# Reading an Antibody Interface, One Swap at a Time

The target is a Peptidase A2 domain-containing protein from Candidatus Levybacteria. Domains of this family are related to the aspartic proteases of retroviruses. The binder is an antibody Fv, a VH and a VL domain, and residues are numbered sequentially along each chain.

Everything here about structure or binding is calculated, and none of it has been measured.

Target sequence: MPKYPYFIPSDKIYKPWIKVSLGYRKTHKITPAVIVALVDSGADVCFCSKDIGIWLGIQFSKKSSTTFTAANRSSFKAVKETITLYTGERNYECPFYFSDTLPHETPIILGQLGFFDHFKITFDLQNKEIEII

Starting design: VH: EVKLVESGPELKKPGETVKISCKASGFTFTNYVMNWVKQAPGKGLKWMGWINVNNGDPTYADDFKGRFAFSLETSASTAYLQINNLKNEDTATYFCARQSLTNDDDIYWGQGTTLTVSS VL: DIVMTQAPATLSVTPGDRVSLSCRASQSLLNYLYWYQQKSHESPRLLLKYGKEPLSGIPSRFSGSGSGSDFTLTINSVEPEDVGMYYCQNAVSSPLTFGGGTKLEIK

Backbone model:
Amino acid sequence: MPKYPYFIPSDKIYKPWIKVSLGYRKTHKITPAVIVALVDSGADVCFCSKDIGIWLGIQFSKKSSTTFTAANRSSFKAVKETITLYTGERNYECPFYFSDTLPHETPIILGQLGFFDHFKITFDLQNKEIEII
Amino acid sequence: EVKLVESGPELKKPGETVKISCKASGFTFTNYVMNWVKQAPGKGLKWMGWINVNNGDPTYADDFKGRFAFSLETSASTAYLQINNLKNEDTATYFCARQSLTNDDDIYWGQGTTLTVSS
Amino acid sequence: DIVMTQAPATLSVTPGDRVSLSCRASQSLLNYLYWYQQKSHESPRLLLKYGKEPLSGIPSRFSGSGSGSDFTLTINSVEPEDVGMYYCQNAVSSPLTFGGGTKLEIK
Repeated sequence: MPKYPYFIPSDKIYKPWIKVSLGYRKTHKITPAVIVALVDSGADVCFCSKDIGIWLGIQFSKKSSTTFTAANRSSFKAVKETITLYTGERNYECPFYFSDTLPHETPIILGQLGFFDHFKITFDLQNKEIEII
Repeated sequence: EVKLVESGPELKKPGETVKISCKASGFTFTNYVMNWVKQAPGKGLKWMGWINVNNGDPTYADDFKGRFAFSLETSASTAYLQINNLKNEDTATYFCARQSLTNDDDIYWGQGTTLTVSS
Repeated sequence: DIVMTQAPATLSVTPGDRVSLSCRASQSLLNYLYWYQQKSHESPRLLLKYGKEPLSGIPSRFSGSGSGSDFTLTINSVEPEDVGMYYCQNAVSSPLTFGGGTKLEIK
């Protein structure tokens, strides 16, 4: 996996974002545009905006939710669904939790289970780089 | 340098079959979709669909389900568009366009293949 | 299917004019819209991604605005080499429909 530059989102703070696409085997759909994803070691799992799940054809009304506790101690619900994650030259089936609570600027969060357990990740803000092996 | 080189012009008659190639070079042939786009003479661009180069899984726009087939020859880094039972309305330029699943710097286009179908 | 409607169909302008090309979608695209330029007998060239982000090497006279379902491509000062067709494309969901195009020509 190559090194990726940190880049400046709308809040002008360098963040470890990578560009990904998502696929859904049940519908054969792939997100048409590349989407930025935050590499977040503080997240237990991978999260995705429900809007993207709808684009992929996930039927949320037929699925049970899981309750999570956010950092501010509020609870929110998310629906687990396995999708194809395309990163650099590597793709794999990855469990994601789909929720409406994500910020619009951060539609995908890559967390411990699903992302960090597949890669060795080096955060180097001094050089404005993230390395994913 | 990323390059997409399409096969040369085709002159065909109604009812025949054509197979247009799009040979890729300058990148690893993985983690892309290859779009196919039709442009009839004097008309706009029409998205035909794409093929996932990782697994060969095609997606077709509704107007292109049936006589049209996308395929890959991965060992040759080549995508194909086959059109069966050619009709006069198939006269057009056909473009391939590479779109990365992990990079949004650019979308690279082939030079286009002109197909003429006439009796 | 998302219908993409471009207006006007043709713009006849003098070099130096400021022009605006409209693209409307039948559903929200958020910001997932591409703008293309196609010069005569050439392949399309991606000008702007996400409605407003220029690709490397695109002249600064090209800019984009809008979001949701209404997008505008602006050319601040048209140059003779800008003659050609301009297309918008839905980049949010399949099918990735194009608009009908706007023809830019010099008088």

In the modelled complex, both chains reach a surface built from strands, loops and a short helical stretch of the target. From VH, Asn31 in CDR-H1 hydrogen-bonds to the target's Asn91 and to the backbone of its Gly88. In CDR-H2, Trp50 lies against the target's Ile30 and Pro32, Asn52 meets Ile30 and Tyr86, and Asp57 pairs with His28. CDR-H3 supplies Gln99, Leu101, Thr102 and Asp104, the last in a salt bridge with the target's Lys19. From VL, Leu30, Tyr32 and Val92 gather around the target's Trp55, while Tyr50 and Leu96 reach its Val34 and Pro32.

Each round below makes one or more swaps in the incumbent, the best design so far. A swap is kept only if the new design is predicted to bind better. Try guessing each result from the swap alone before reading on.

## CDR-L3 beside Trp55

The first round makes VL Val92Thr. Seemingly, the variant's predicted affinity for the target, compared with that of the incumbent, is about the same. Val92 rests against the target's Trp55, and Thr92 does so too. The two side chains are close in size, which probably explains why little changes: threonine adds a hydroxyl but still offers a methyl group to the aromatic ring. The starting design remains the incumbent.

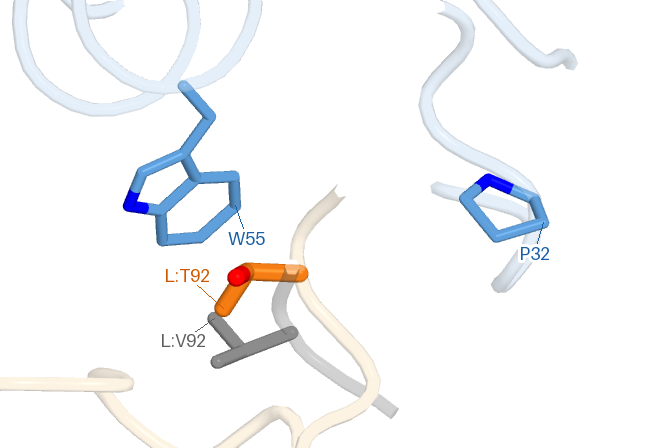
VL Val92Thr beside the target's Pro32 and Trp55, with the old side chain in gray, the new one in orange and target residues in blue. These views use one predicted model apiece and draw its polar contacts as dashes; the text counts only contacts that most of the models share.

## CDR-H3 and CDR-H2 over the strands

Next comes VH Leu101Gly, in CDR-H3. The variant is set against the incumbent, and its predicted binding to the target is found to be far inferior. Leu101 does two jobs in the incumbent: its backbone hydrogen-bonds with the target's Ser21, and its side chain packs against Ser21 and Tyr86. For the glycine variant the model finds no binding arrangement it can trust, so the new contacts cannot be read. A likely reason is that glycine has no side chain to fill the greasy space that leucine occupies. The incumbent stands.

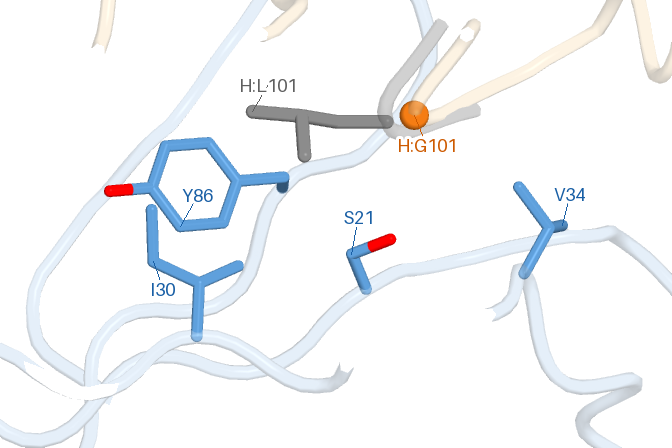
VH Leu101Gly laid onto the earlier design's pose, near the target's Ser21, Ile30, Val34 and Tyr86.

The following round makes VH Asn52Asp, in CDR-H2. The swap seems to diminish affinity, by a plain margin in the prediction. Yet Asp52 keeps what Asn52 had, packing on the target's Ile30 and a hydrogen bond to Tyr86, and the backbone of VL Ser94 even gains a hydrogen bond to the target's Lys29. The listed contacts therefore don't explain the loss. What does change is the charge, since aspartate is negative where asparagine is neutral, but how that would hurt here is unclear. The swap is dropped.

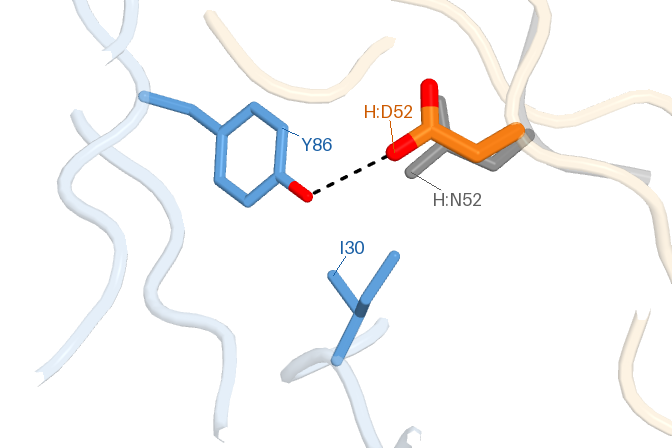
VH Asn52Asp with the target's Ile30 and Tyr86.

## CDR-L1, CDR-H3 and CDR-H1

This round makes VL Tyr32Trp, in CDR-L1. Summary for the swap: a large predicted setback. Tyr32 sits against the target's Ala33 and Trp55. With tryptophan there, the model no longer settles on a dependable pose. Both side chains are aromatic, so the likelier problem is size: tryptophan is bulkier and may not fit the space that tyrosine fills. The incumbent is unchanged.

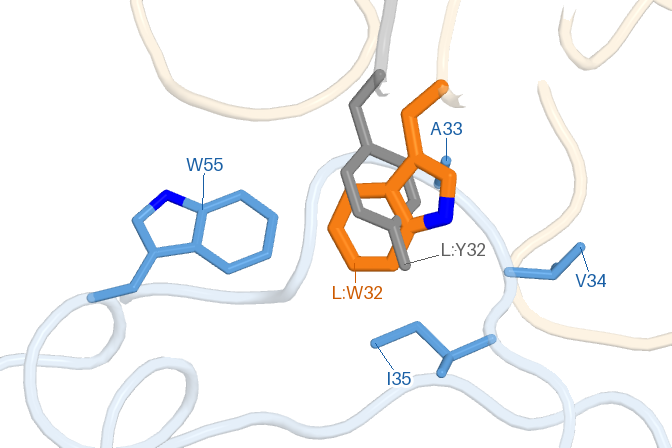
VL Tyr32Trp near the target's Ala33, Val34, Ile35 and Trp55.

Attention returns to CDR-H3 with VH Leu101Tyr. Seemingly, the variant's predicted affinity for the target, compared with that of the incumbent, is much lower. Leucine's packing on the target's Ser21 and Tyr86, and its backbone pairing with Ser21, give way to a complex the model cannot place with confidence. Glycine at this position is too small; tyrosine is perhaps too large. Together the two results suggest a pocket matched to a mid-sized, greasy side chain. Leu101 stays.

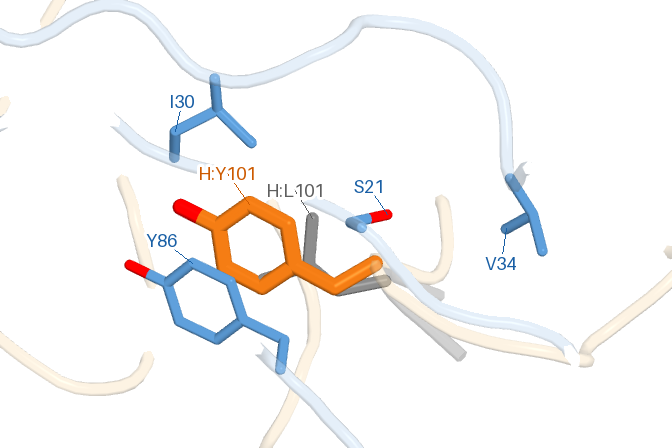
VH Leu101Tyr laid onto the earlier design's pose, near the target's Ser21, Ile30, Val34 and Tyr86.

In CDR-H1, the swap is VH Asn31Ser. The variant is set against the incumbent, and its predicted binding is found to be inferior. Asn31 bonds to both the target's Asn91 and the backbone of its Gly88. Ser31 keeps the first bond and loses the second. VH Asn54 picks up a hydrogen bond to the target's Asn91, but this does not appear to make up the difference. Serine is polar but shorter, so it probably cannot serve both partners at once. Asn31 is retained.

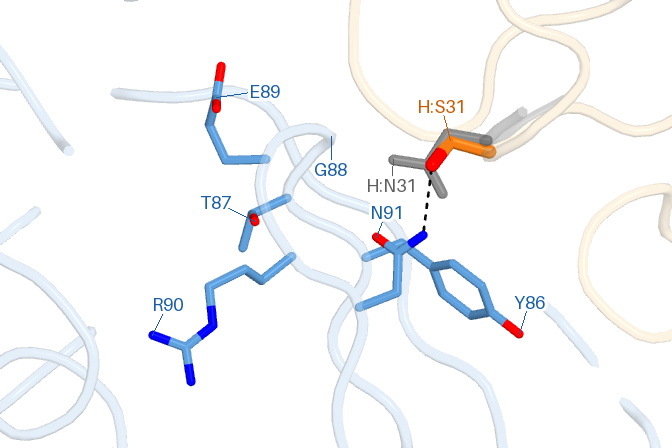
VH Asn31Ser among the target's Tyr86, Thr87, Gly88, Glu89, Arg90 and Asn91.

## CDR-H3 and the loops around it

This round combines VH Asn54Glu + Asp57Tyr + Leu101Ser with VL Val92Asn. Together they seem to diminish affinity, and the predicted drop is large. The binder shifts on the target. Glu54 gains a hydrogen bond and packing with the target's Tyr86, and VH Asp105 forms a salt bridge with Lys19. Against that, Tyr57 still packs on His28 but loses Asp57's hydrogen bond, Ser101 gives up all of Leu101's contacts with Ser21 and Tyr86, and Asn92 hardly meets Trp55. VH Thr102 also loses its packing on the target's Thr87 and Gly88. Losing leucine's greasy contact may weigh heavily, but four swaps made together cannot be separated. None is kept.

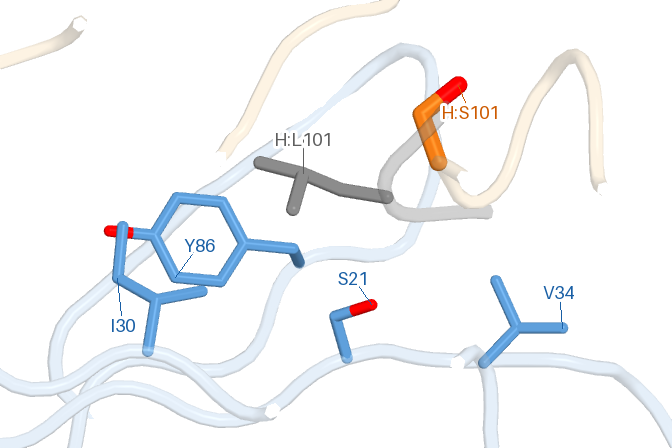
VH Leu101Ser, from the combined variant, near the target's Ser21, Ile30, Val34 and Tyr86.

Next is VH Thr102Lys, also in CDR-H3. Summary for the swap: a setback, and a large one by prediction. In the incumbent, Thr102 nestles against the target's Tyr86, Thr87 and Gly88. The lysine variant yields no pose worth trusting. Lysine is much longer than threonine and carries a positive charge, so it probably cannot take over such a snug contact. Thr102 stays.

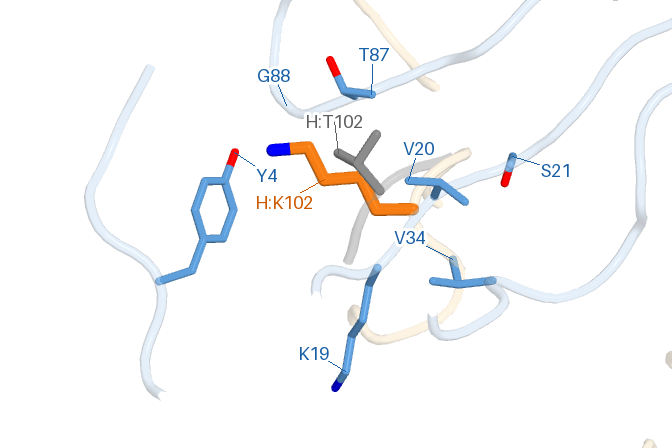
VH Thr102Lys laid onto the earlier design's pose, near the target's Tyr4, Lys19, Val20, Ser21, Val34, Thr87 and Gly88.

Another combination follows: VH Ser100Phe + Leu101Ser + Asp104Tyr with VL Tyr32Met. Seemingly, the variant's predicted affinity for the target, compared with that of the incumbent, is much lower. Ser100 makes only slight contact with the target's Val34, so little is at stake there. The other three positions matter more: Leu101 pairs with Ser21, Asp104 holds Lys19 through a salt bridge, and VL Tyr32 packs on Ala33 and Trp55. No reliable pose survives. Tyrosine at 104 has no negative charge to offer Lys19, which may contribute, though the round cannot say how much. The incumbent stands.

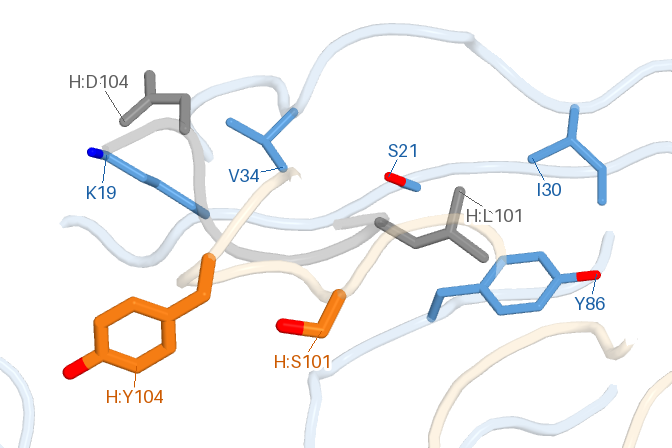
VH Leu101Ser and Asp104Tyr, from the combined variant, near the target's Lys19, Ser21, Ile30, Val34 and Tyr86.

This round joins VH Asn52Thr + Asp104Glu with VL Tyr32Trp + Ser94Ala. The variant is set against the incumbent, and its predicted binding is found to be far inferior. Again the model reaches no arrangement it can stand behind. Asp104Glu preserves the negative charge facing the target's Lys19, and VL Ser94 has only a faint contact with Pro32 to lose. VL Tyr32Trp is already predicted to be very damaging alone, so its bulk is a plausible contributor. The effects of the other three swaps remain unknown.

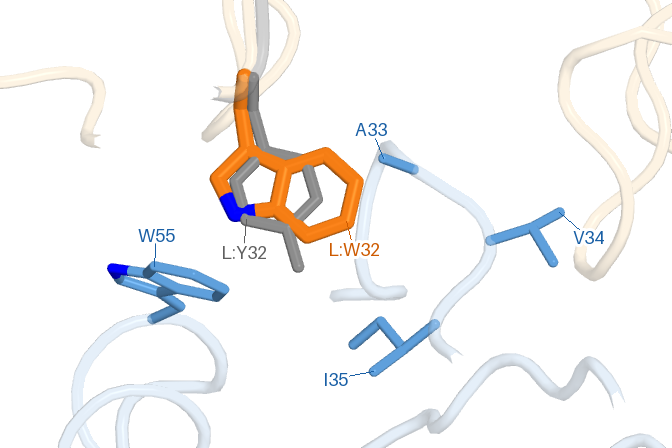
VL Tyr32Trp, from the combined variant, laid onto the earlier design's pose near the target's Ala33, Val34, Ile35 and Trp55.

## CDR-H2 and its surroundings

Here the swap is VH Asp57Ala. It seems to diminish affinity, by a plain predicted margin. Asp57 hydrogen-bonds to the target's His28 and packs on it; Ala57 leaves only a glancing contact. The reason is probably simple: alanine is small and nonpolar, with no side-chain group that can hydrogen-bond to the histidine. Asp57 is kept.

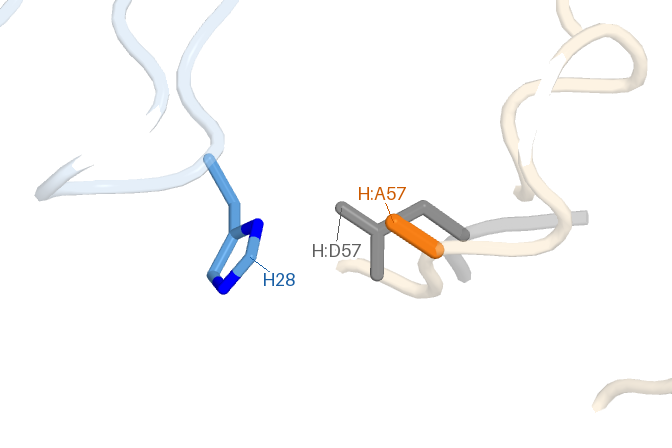
VH Asp57Ala beside the target's His28.

Close by in the same loop, the next round makes VH Asn55Asp. Summary for the swap: a predicted improvement. Neither Asn55 nor Asp55 has a lasting contact with the target, so the contacts don't account for the gain. One possibility is charge acting at a distance, since the new side chain is negative and the target's positively charged Arg25 lies in the area. That remains a guess. Asp55 is carried forward, and the design containing it becomes the incumbent.

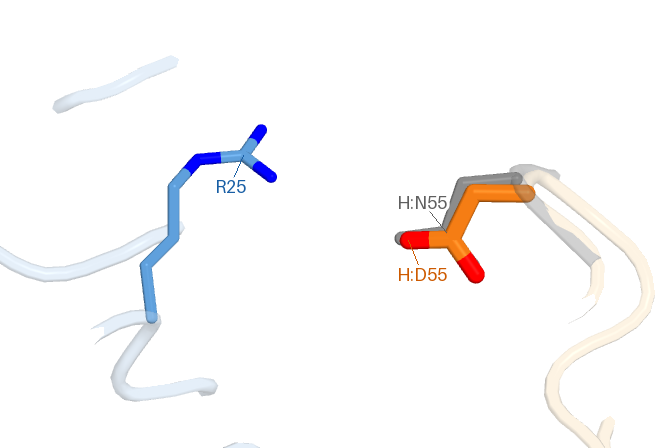
VH Asn55Asp, with the target's Arg25.

On this new incumbent, a round combines VH Asn31Ala + Asn52Phe + Thr102Asn with VL Ser93Thr. Seemingly, the variant's predicted affinity for the target, compared with that of the incumbent, is much lower. In this incumbent, Asn31 bonds to the target's Asn91 and the backbone of Thr87, Asn52 meets Ile30 and Tyr86, Thr102 packs on Tyr86, Thr87 and Gly88, and VL Ser93 packs on Trp55. The variant has no credible pose to compare. Alanine and phenylalanine cannot hydrogen-bond through their side chains, which may be part of the trouble, but no single swap can be blamed.

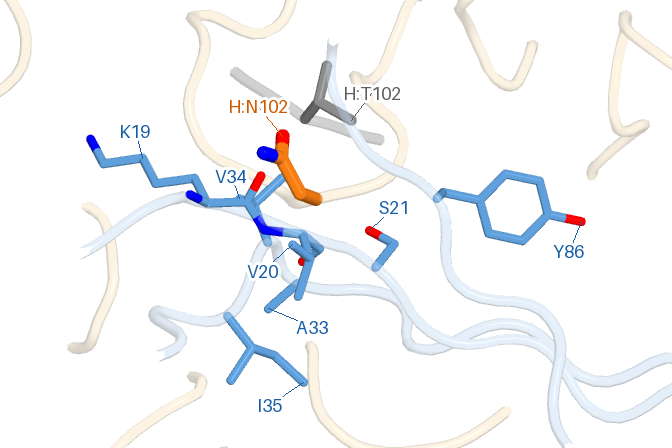
VH Thr102Asn, from the combined variant, laid onto the earlier design's pose near the target's Lys19, Val20, Ser21, Ala33, Val34, Ile35 and Tyr86.

## CDR-L3 and CDR-H2 at the rim

This round makes VL Ser93Gln. The variant is set against the incumbent, and its predicted binding is found to be inferior. Ser93 packs on the target's Trp55, whereas Gln93 only grazes Trp55 and Pro32. Glutamine is longer and more flexible, so it may settle less readily here than compact serine. The Asp55 design remains the incumbent, with Ser93 in place.

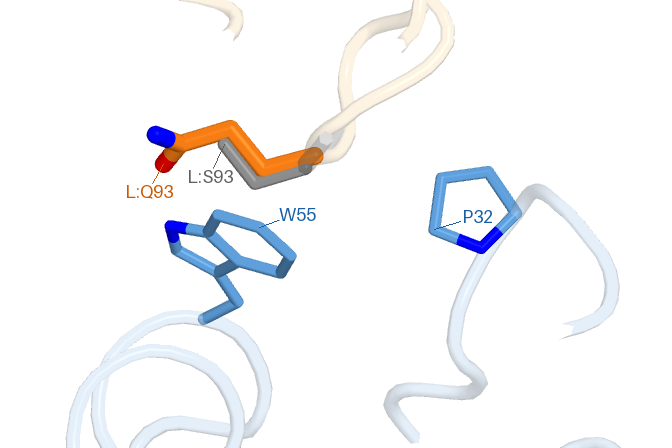
VL Ser93Gln beside the target's Pro32 and Trp55.

Back in CDR-H2, the swap is VH Asn54Thr. It seems to diminish affinity, again by a plain predicted margin. Asn54 has only light contact with the target's Tyr86 and Asn91, and Thr54 has no lasting contact at all. Threonine lacks asparagine's amide, which may make it a poorer neighbor for these polar partners. Asn54 stays.

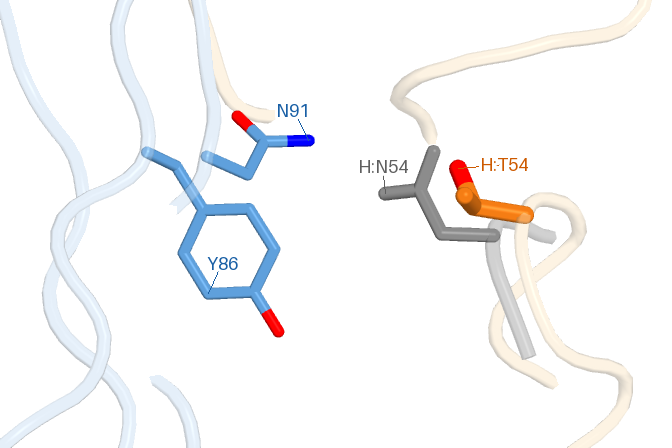
VH Asn54Thr near the target's Tyr86 and Asn91.

## CDR-H1 and CDR-L1

In CDR-H1, the next round makes VH Phe29Tyr. Summary for the swap: a predicted improvement. Phe29 has no steady contact with the target, and Tyr29 adds just a faint one with Glu89. The larger change is at VH Asn31, which now packs on the target's Tyr86 and hydrogen-bonds to the backbones of Gly88 and Arg90, while giving up its bond to the backbone of Thr87. Tyrosine's extra hydroxyl may help the loop settle differently, though the contacts show only the result. Tyr29 joins Asp55 in the incumbent.

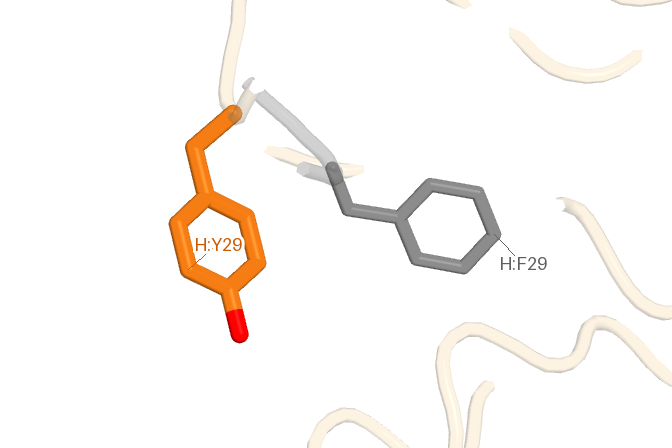
VH Phe29Tyr, with the old binder laid onto the new pose and no target residue close enough to be drawn.

Now a combination: VH Tyr32Ser with VL Leu30Arg + Leu55Met + Ser93Gln. Seemingly, the variant's predicted affinity for the target, compared with that of the incumbent, is higher. Leu30 only packs on the target's Trp55. Arg30 keeps that packing and adds His104, a salt bridge with Asp51, and hydrogen bonds to Ser49 and the backbone of His104. The positive charge suits Asp51, so this swap is the most visible candidate for the gain. VH position 32 and VL position 55 have no steady target contact before or after, and Gln93 now packs on Trp55. Still, the four are tested only together. All are carried forward.

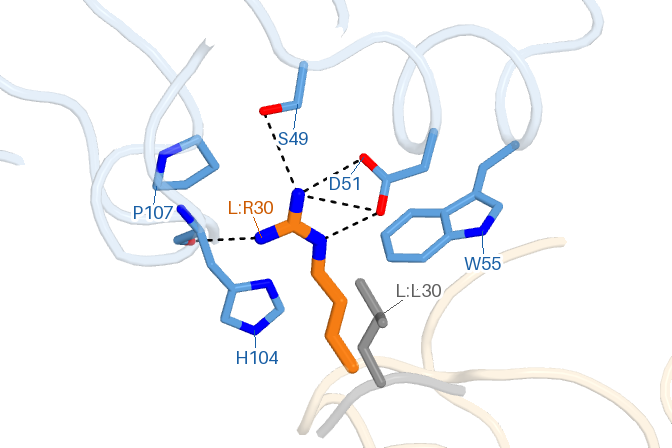
VL Leu30Arg with the target's Ser49, Asp51, Trp55, His104 and Pro107.

## The assembled interface

The best design is this one, carrying VH Phe29Tyr + Tyr32Ser + Asn55Asp and VL Leu30Arg + Leu55Met + Ser93Gln. Its predicted binding is far better than that of the starting design, and its modelled interface is confident.

Final design: VH: EVKLVESGPELKKPGETVKISCKASGFTYTNSVMNWVKQAPGKGLKWMGWINVNDGDPTYADDFKGRFAFSLETSASTAYLQINNLKNEDTATYFCARQSLTNDDDIYWGQGTTLTVSS VL: DIVMTQAPATLSVTPGDRVSLSCRASQSLRNYLYWYQQKSHESPRLLLKYGKEPMSGIPSRFSGSGSGSDFTLTINSVEPEDVGMYYCQNAVQSPLTFGGGTKLEIK

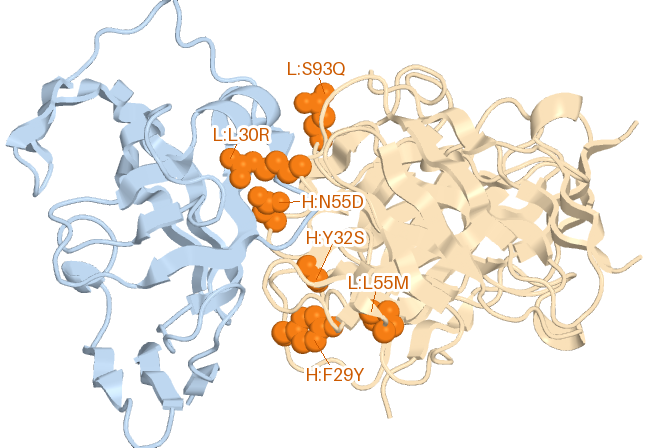
The whole final complex, with the target in pale blue, the binder in pale orange and the side chains that differ from the start as orange spheres.

## What this target wants from a binder

The predictions favor a greasy, mid-sized side chain at VH 101, set against the target's Ser21 and Tyr86. Glycine and tyrosine each fail badly there, and serine appears only in losing combinations. Beside it, VH 102 favors compact threonine over lysine. A negative charge at VH 104 makes sense opposite the target's Lys19, but its replacements are tried only in company.

Around the rim, small polar groups earn their place. Asparagine is favored over serine at VH 31, over aspartate at VH 52 and over threonine at VH 54, while aspartate at VH 57 is worth keeping for His28. Swaps without direct contact can matter too, as Asp55 and Tyr29 in VH show.

On the VL side, the target's Trp55 wants close-fitting neighbors. Tyrosine at VL 32 is strongly favored over tryptophan, and valine and threonine serve about equally at VL 92. Arginine at VL 30 looks attractive near Asp51, though its own share of the gain is untested. Glutamine at VL 93 is a caution: unfavorable alone, yet part of a winning combination, so its value may depend on its surroundings.

Above all, the predictions advise against disturbing the tightly packed center with bulk, long charged chains or lost side chains, and favor seeking gains at the edges, where charge and polarity can be adjusted.